# Side-chain substitutions in a helical minibinder against a DUF4453 protein

A surface that mixes aliphatic and aromatic side chains with hydroxyls and exposed backbone poses a problem of fit: a binder must cover the nonpolar groups without crowding them or stranding the polar ones. The site considered here, on a DUF4453 domain-containing protein from Hyphomicrobiales, spreads such groups over β-strands, loops and a helical N-terminal segment. The binder has 94 residues and three helices. All structures and binding effects described here are computed predictions, not experimental observations.

Target sequence: MFALRKILAVTFLATVSFGWPAMATGAPKLSPLKFSKECSDYNGETPSFCTITESSLKEIPAGTKVLYYGPVLSSPLFTSSSVVLAVGPGDSAIGYCIVYDVAKPPTGHCAFSAGSGTLAGFQAILNVTVDDKQIWHWEGGYLLAAAK

Starting binder: SEEELKRLEKKANELFAKIISLARAMVMIRKTLAKKEKEARGEEVEEDENPSELEKEFKAMSIEELLKLKEEVAIEFMKLAIEFAKTEKEIKEQ

Co-folded model of the target and the binder:
Amino acid sequence: MFALRKILAVTFLATVSFGWPAMATGAPKLSPLKFSKECSDYNGETPSFCTITESSLKEIPAGTKVLYYGPVLSSPLFTSSSVVLAVGPGDSAIGYCIVYDVAKPPTGHCAFSAGSGTLAGFQAILNVTVDDKQIWHWEGGYLLAAAK
Amino acid sequence: SEEELKRLEKKANELFAKIISLARAMVMIRKTLAKKEKEARGEEVEEDENPSELEKEFKAMSIEELLKLKEEVAIEFMKLAIEFAKTEKEIKEQ
């Protein structure tokens, strides 16, 4: 509980920028983001991956691999993992995904907070669903800082 | 109304920032756990050159404490992400 408060609030650490500047200083509305992905190469172990088949964002084109890292945390309520969107060498974004296994069909969320290369400053929150053809749909909003 | 829309947009922005922070923390916690497990096996571990204050705090925690924190962060992420989705739906209905 104490460390969780520090993760959520940083004003007690006077020198640390809270996520304020991007959101409070006239930050734009989130831009729409949609992916479709297929997961025929996903097995719940490392390494395994899904492949983006459709994308509304050119920086993350179809063919991009969705890599699942490290131990999958499973419980009666959910399964979760760290995830990388691997566009290419030096162009990636790191995130966290959670799937609510209690829902039928499953639903979930992903959030991305660290990007590199063309994805520098990429942040996104996505709702996760799956259809009866086993295509996974990620839909939500993103911010992308200008690449440097 | 415009007042309600502004309130909802402020709420959504605050939720977005918190959810991003939780996702970032989860990545750090998982990296720290992997390093501690390597050290426990006597394996060589790469050092971070410029660790954040939060990364330093996680390094000071035991594996058992980090596993408990990982679960708490996952639960809080779930709660806030669901609330964010509800807030976005309400904004669309305005």
């Amino acid at each position: 509980m104490f460390a969780l408060r520090k993760i959520l609030a940083v004003t007690f650490l006077a020198t640390v920028s809270f996520g304020w500047p991007a959101m409070a200083t006239g930050a734009p509305k989130l831009s729409p983001l949609k992916f479709s992905k297929e997961c025929s190469d996903y097995n719940g172990e490392t390494p395994s991956f899904c492949t983006i088949t459709e994308s509304s964002l050119k920086e993350i084109p179809a063919g991009t691999k969705v890599l699942y890292y490290g131990p999958v945390l499973s419980s009666p309520l959910f399964t979760s993992s760290s995830v990388v969107l691997a566009v290419g060498p030096g162009d990636s974004a790191i995130g966290y995904c959670i799937v609510y296994d209690v829902a039928k069909p499953p639903t979930g969320h992903c959030a991305f907070s660290a990007g590199s290369g063309t994805l520098a400053g990429f942040q996104a929150i996505l709702n996760v669903t799956v259809d009866d053809k086993q295509i996974w749909h990620w839909e939500g909003g993103y911010l992308l800082a200008a690449a440097k | 109304s415009e007042e309600e829309l502004k309130r909802l947009e402020k709420k959504a922005n605050e939720l977005f920032a918190k959810i991003i922070s939780l996702a970032r923390a989860m990545v750090m916690i998982r990296k720290t756990l992997a390093k501690k497990e390597k050290e426990a096996r006597g394996e060589e571990v790469e050092e971070d050159e410029n660790p954040s204050e939060l990364e330093k705090e996680f390094k000071a925690m035991s594996i058992e404490e980090l596993l408990k924190l990982k679960e708490e962060v996952a639960i809080e992420f779930m709660k806030l992400a669901i609330e964010f989705a509800k807030t976005e739906k309400e904004i669309k209905e305005q």

Each mutant is made from, and compared with, the baseline, meaning the best design up to that point. Substitutions always refer to the binder.

## The first helix and the target's strands

With V27Y and E76F together, predicted binding is essentially unchanged. Binder Tyr27 lies against target Ile94, as valine does, while position 76 on the third helix exchanges target Leu4 for Ile7. The binder also shifts, reaching target Ala124 and Leu13 but giving up first-helix contacts with target Ile7 and Leu8. These changes may offset one another, and the starting design remains the baseline.

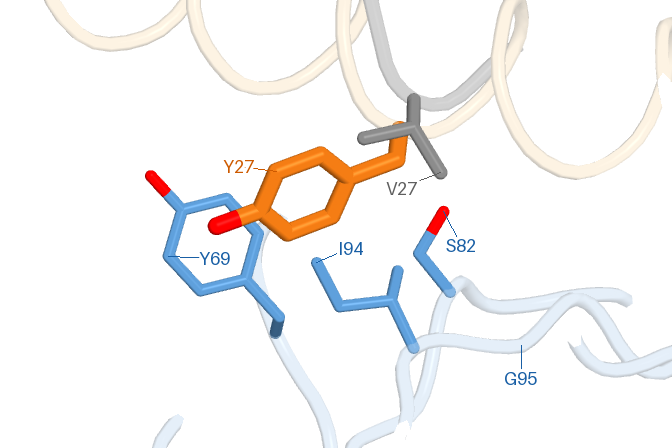
The V27Y substitution, with the old side chain in gray, the new one in orange, and target Tyr69, Ser82, Ile94 and Gly95 in blue. Dashes in these pictures mark polar contacts in a single prediction; the description keeps to bonds found in a majority of the models.

E9P produces a large predicted loss. Binder Glu9 has no persistent contact with the target, yet the proline mutant cannot be placed reliably on it. Proline lacks the amide hydrogen needed for helical hydrogen bonding, so the likely cause is a disturbed first helix. The substitution is discarded.

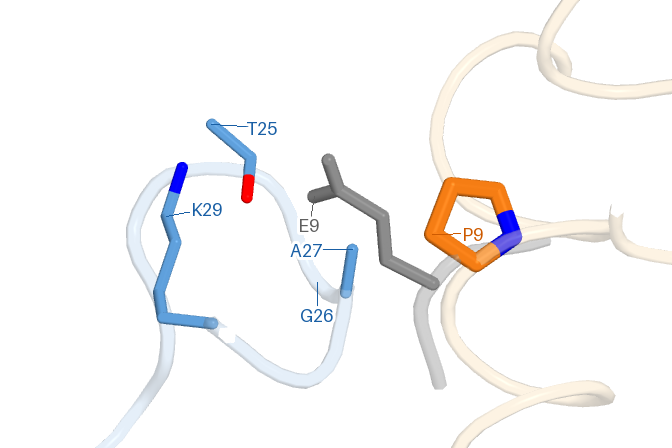
E9P, shown with target Thr25, Gly26, Ala27 and Lys29.

V27I is predicted to be harmless but brings no advantage. Isoleucine preserves the contact with target Ile94 and extends to Gly95, while binder Ala23 and Ile82 lose touch with target Ala111 and Tyr100, respectively. The extra carbon appears only to redistribute packing, and the baseline keeps Val27.

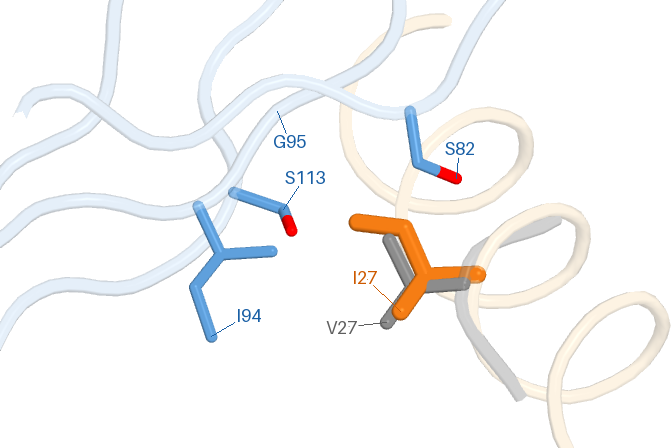
V27I, shown with target Ser82, Ile94, Gly95 and Ser113.

Predicted binding is much weaker with F16M. In the baseline, binder Phe16 sits among target Met23, Leu30, Gln123, Ile125 and Leu143; with methionine, no dependable binding arrangement emerges. A flexible thioether probably fills this largely nonpolar patch less well than a broad, rigid ring. Phenylalanine stays.

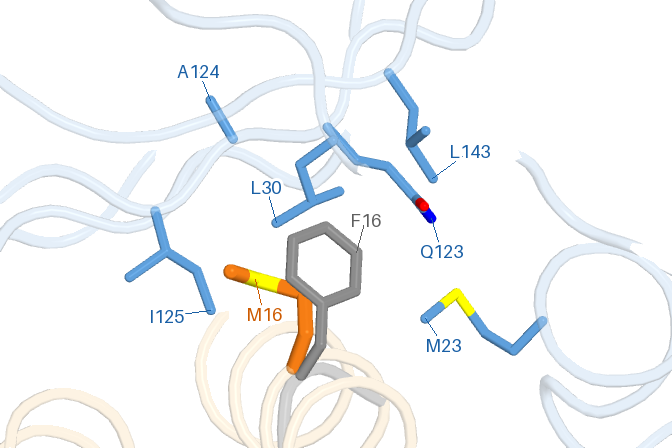
F16M, with the mutant laid onto the baseline pose beside target Met23, Leu30, Gln123, Ala124, Ile125 and Leu143.

I19V gives a predicted gain. Both side chains contact target Ile125, so the differences lie elsewhere: binder Arg24, Met78 and Phe84 now meet target Ser113, Ile98 and Leu30, respectively, although binder Ile82 leaves target Tyr100. Removing one carbon may let the helices settle more closely onto the target. This mutant becomes the baseline.

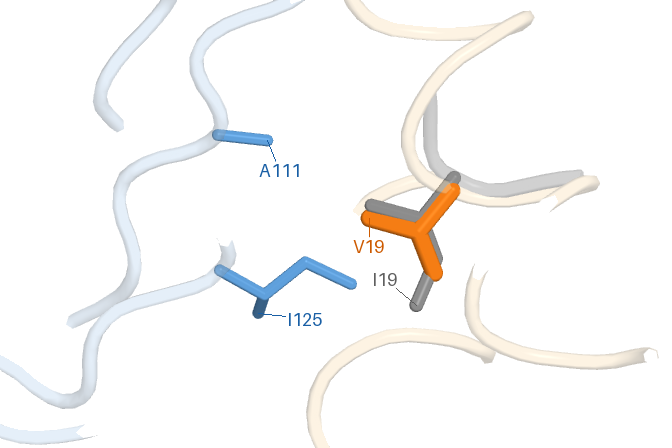
I19V, shown with target Ala111 and Ile125.

## The third helix and its first-helix neighbours

The pair V73T and I82S yields a large predicted gain. Binder position 73 only grazes target Leu4 and Ile7, whether valine or threonine. At binder position 82, a marginal contact with target His109 becomes a serine hydrogen bond. Elsewhere, binder Leu69 gains target Ile7, and binder Arg30 loses its contacts with target Pro71 and Ser81. A small hydroxyl plausibly suits the histidine better than a branched hydrocarbon, but neither substitution is tested alone. Both are carried forward.

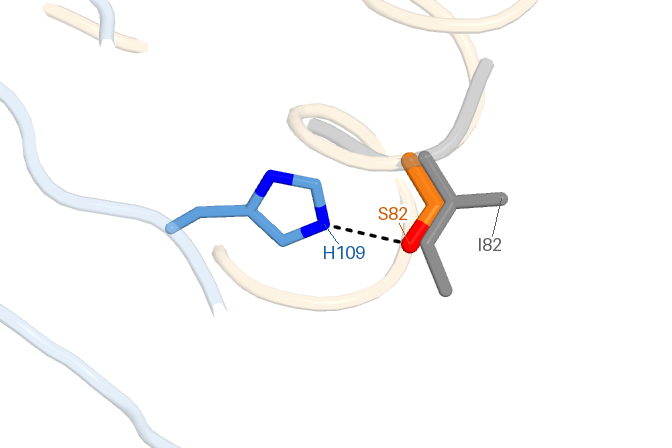
I82S, shown with target His109.

Combining M26A with A81L is predicted to be very harmful. Binder Ala26 still touches target Tyr96, though it offers much less surface than methionine. Binder Leu81 keeps alanine's contact with target His109 and adds Ile125, but binder Phe77 and Ser82 both lose their interactions with that histidine. Crowding at one position, lost packing at the other, or both could be responsible. New hydrogen bonds from binder Arg30 do not compensate, and the pair is dropped.

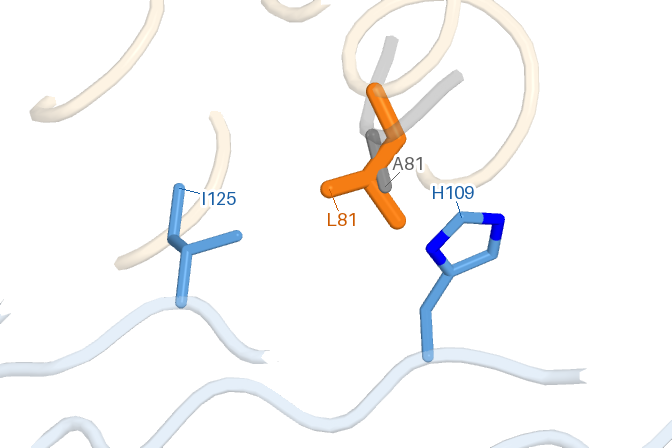
A81L, shown with target His109 and Ile125.

N13H with A85Q greatly reduces predicted binding. Binder Asn13 contacts target Ala27, and histidine adds target Trp20 and Pro28. Binder Gln85 rests against target Asn127, which alanine only brushes. The mostly enlarged set of contacts does not explain the loss, a reminder that touching more of the target need not help. The baseline stands.

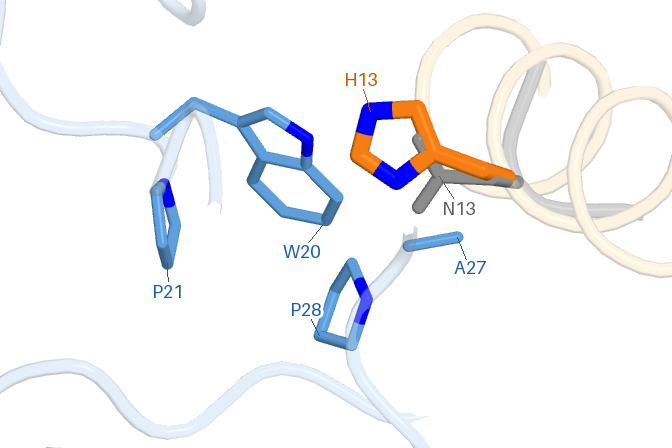
N13H, shown with target Trp20, Pro21, Ala27 and Pro28.

## Around target Ser82 and Ile125

R30D leaves predicted binding about the same despite reversing a charge. Binder Arg30 lies against target Tyr69 and Gly70 and hydrogen-bonds to target Ser82; aspartate instead engages both the side chain and the backbone of that serine. Target Tyr96 meanwhile loses binder Phe77 and gains binder Lys70. Hydrogen bonding may matter more than charge at position 30. The substitution is not adopted.

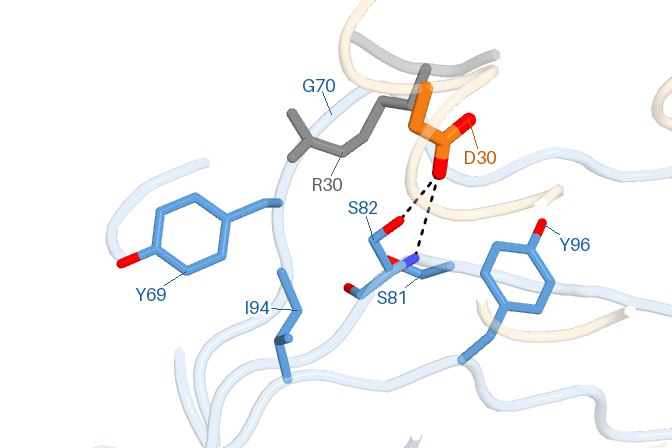
R30D, shown with target Tyr69, Gly70, Ser81, Ser82, Ile94 and Tyr96.

The reversion V19I, made together with L80Y, causes a large predicted loss. Binder position 19 still contacts target Ile125. Binder Leu80 just reaches target Leu8, whereas tyrosine finds no lasting partner, and the hydrogen bond between binder Ser82 and target His109 disappears. The earlier advantage of valine suggests that the reversion contributes, and the bulky tyrosine may also disturb helix packing. Neither is kept.

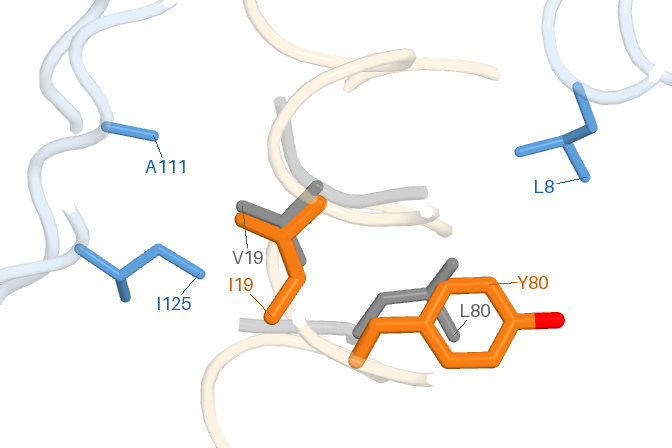
V19I and L80Y, shown with target Leu8, Ala111 and Ile125.

For F16Y with F84L, predicted binding is far weaker. Binder Tyr16 retains target Leu30 and Ile125 but loses Gln123, Ala124 and Leu143. Binder Leu84 retains target Ile125 but, unlike phenylalanine, does not reach Leu30. The added hydroxyl may be hard to accommodate, and the smaller leucine may leave the patch incompletely covered; their shares cannot be separated. Both phenylalanines remain in the baseline.

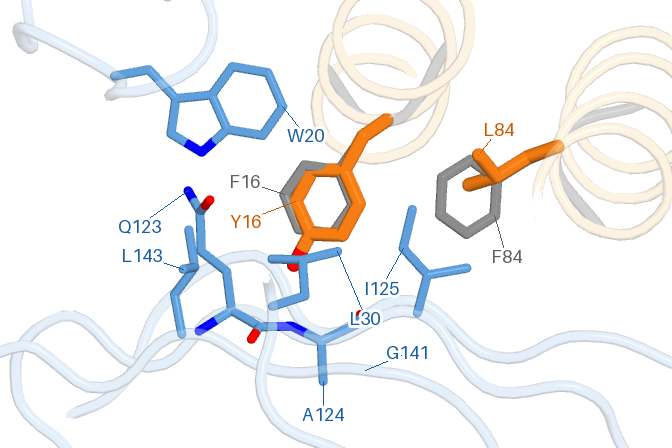
F16Y and F84L, shown with target residues including Leu30, Gln123, Ala124, Ile125 and Leu143.

A23S and R30N together are predicted to be harmless. Binder Ser23 keeps alanine's contact with target Ala111 and adds hydrogen bonds to the backbone of target Tyr96 and Ala111. Binder Asn30 maintains the bond to target Ser82 without arginine's packing. Binder Ala17 and Ser21 gain contacts with the target's N-terminal segment, while binder Leu69 and Met78 lose target Leu4 and Phe78. The new hydrogen bonds may only repay the lost packing and the cost of shedding water, and the baseline is retained.

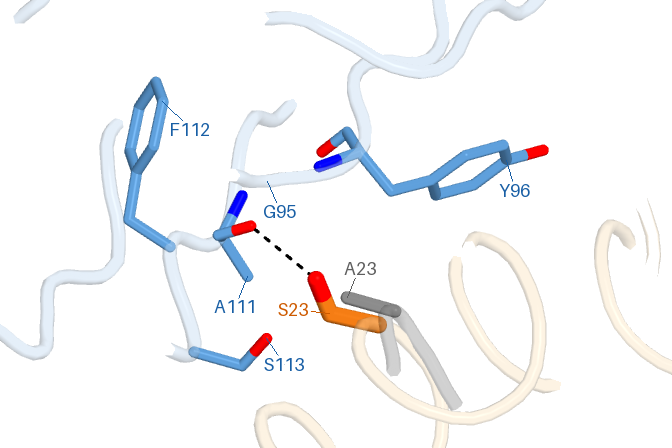
A23S, shown with target Gly95, Tyr96, Ala111, Phe112 and Ser113.

Pairing F16M with R30E reduces predicted binding. Binder Met16 contacts target Trp20, Leu30 and Ile125 but misses Gln123, Ala124 and Leu143, and binder Phe84 also loses target Leu30. Binder Glu30 bonds to the side chain and backbone of target Ser82, much as the tolerated aspartate does. Given its earlier effect alone, methionine is the likelier cause, and the mutant is set aside.

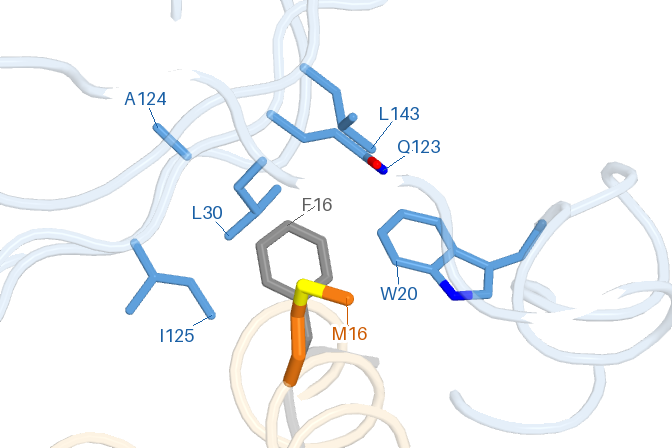
F16M, shown with target Trp20, Leu30, Gln123, Ala124, Ile125 and Leu143.

## The target's Pro71 loop and nearby strands

K70R has no appreciable effect on predicted binding. Binder Lys70 lies against target Leu73, whereas arginine preserves the charge but makes no consistent contact. That packing therefore seems to contribute little. Lysine stays in the baseline.

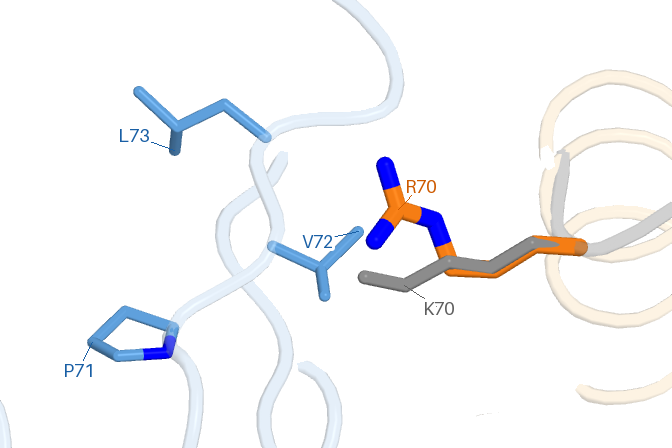
K70R, shown with target Pro71, Val72 and Leu73.

With R30N and M78G, predicted binding is improved. Binder Asn30 keeps the hydrogen bond to target Ser82 and contacts Pro71 in place of Tyr69 and Gly70, while binder Lys70 gains a bond to the backbone of that proline. Binder Gly78 gives up methionine's packing against target Phe78 and Ile98 and only skims Tyr100 and His109. The bond from binder Ser82 to target His109 is also lost, so it appears dispensable here. Since R30N is neutral alongside A23S, relief of bulk at position 78 is a plausible explanation, but no mutant isolates it. Both substitutions are carried forward.

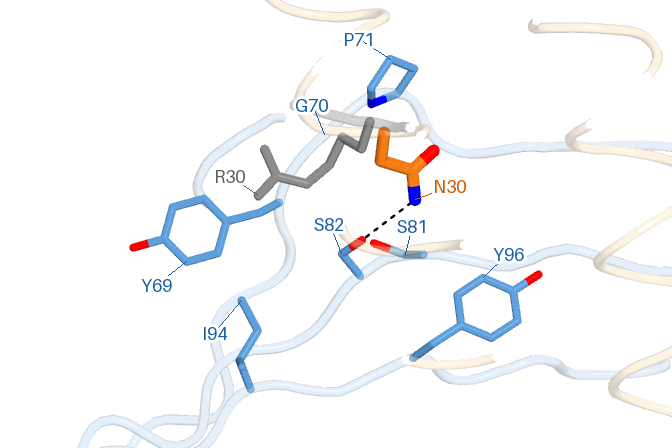
R30N, shown with target Tyr69, Gly70, Pro71, Ser81, Ser82, Ile94 and Tyr96.

## The whole interface

The best design overall carries I19V, R30N, V73T, M78G and I82S, and its predicted binding is much stronger than that of the starting binder, with a confidently modelled interface.

Final binder: SEEELKRLEKKANELFAKVISLARAMVMINKTLAKKEKEARGEEVEEDENPSELEKEFKAMSIEELLKLKEETAIEFGKLASEFAKTEKEIKEQ

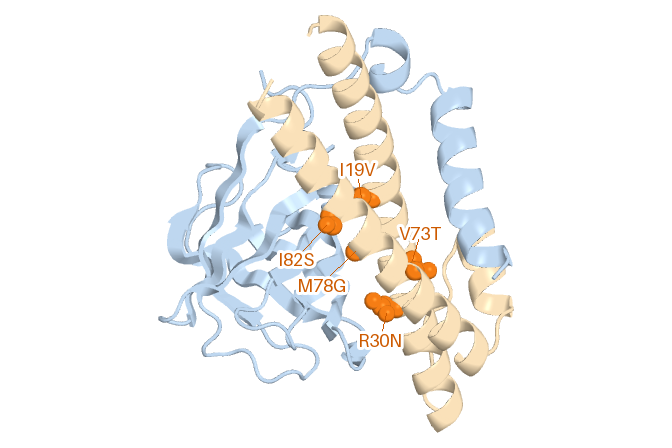
The final complex, with the target in pale blue, the binder in pale orange and side chains that differ from the start as orange spheres.

The predictions favor a nonpolar core in which binder Phe16, Val19 and Phe84 surround target Ile125, with both rings reaching target Leu30. Phenylalanine over methionine at 16 and valine over isoleucine at 19 are each supported by a single substitution. In the modelled complex, binder Met26 and Phe77 cover target Tyr96, while binder Leu22, Leu54, Phe58 and Leu69 line the target's N-terminal helix, and binder Glu57 forms a salt bridge with target Lys6. None of these supporting residues is tested individually.

Around this core, the predictions favor modest side chains on the binder's third helix: Thr73, Gly78, Ala81 and Ser82, although the evidence for each comes from paired substitutions. Binder position 30 accepts polar residues of differing charge that can hydrogen-bond to target Ser82, and position 27 shows no benefit from extra bulk. The predictions argue against proline within the first helix, against replacing Phe16 and, less conclusively, against shrinking binder Met26 or Phe84 or enlarging positions 13, 80, 81 and 85.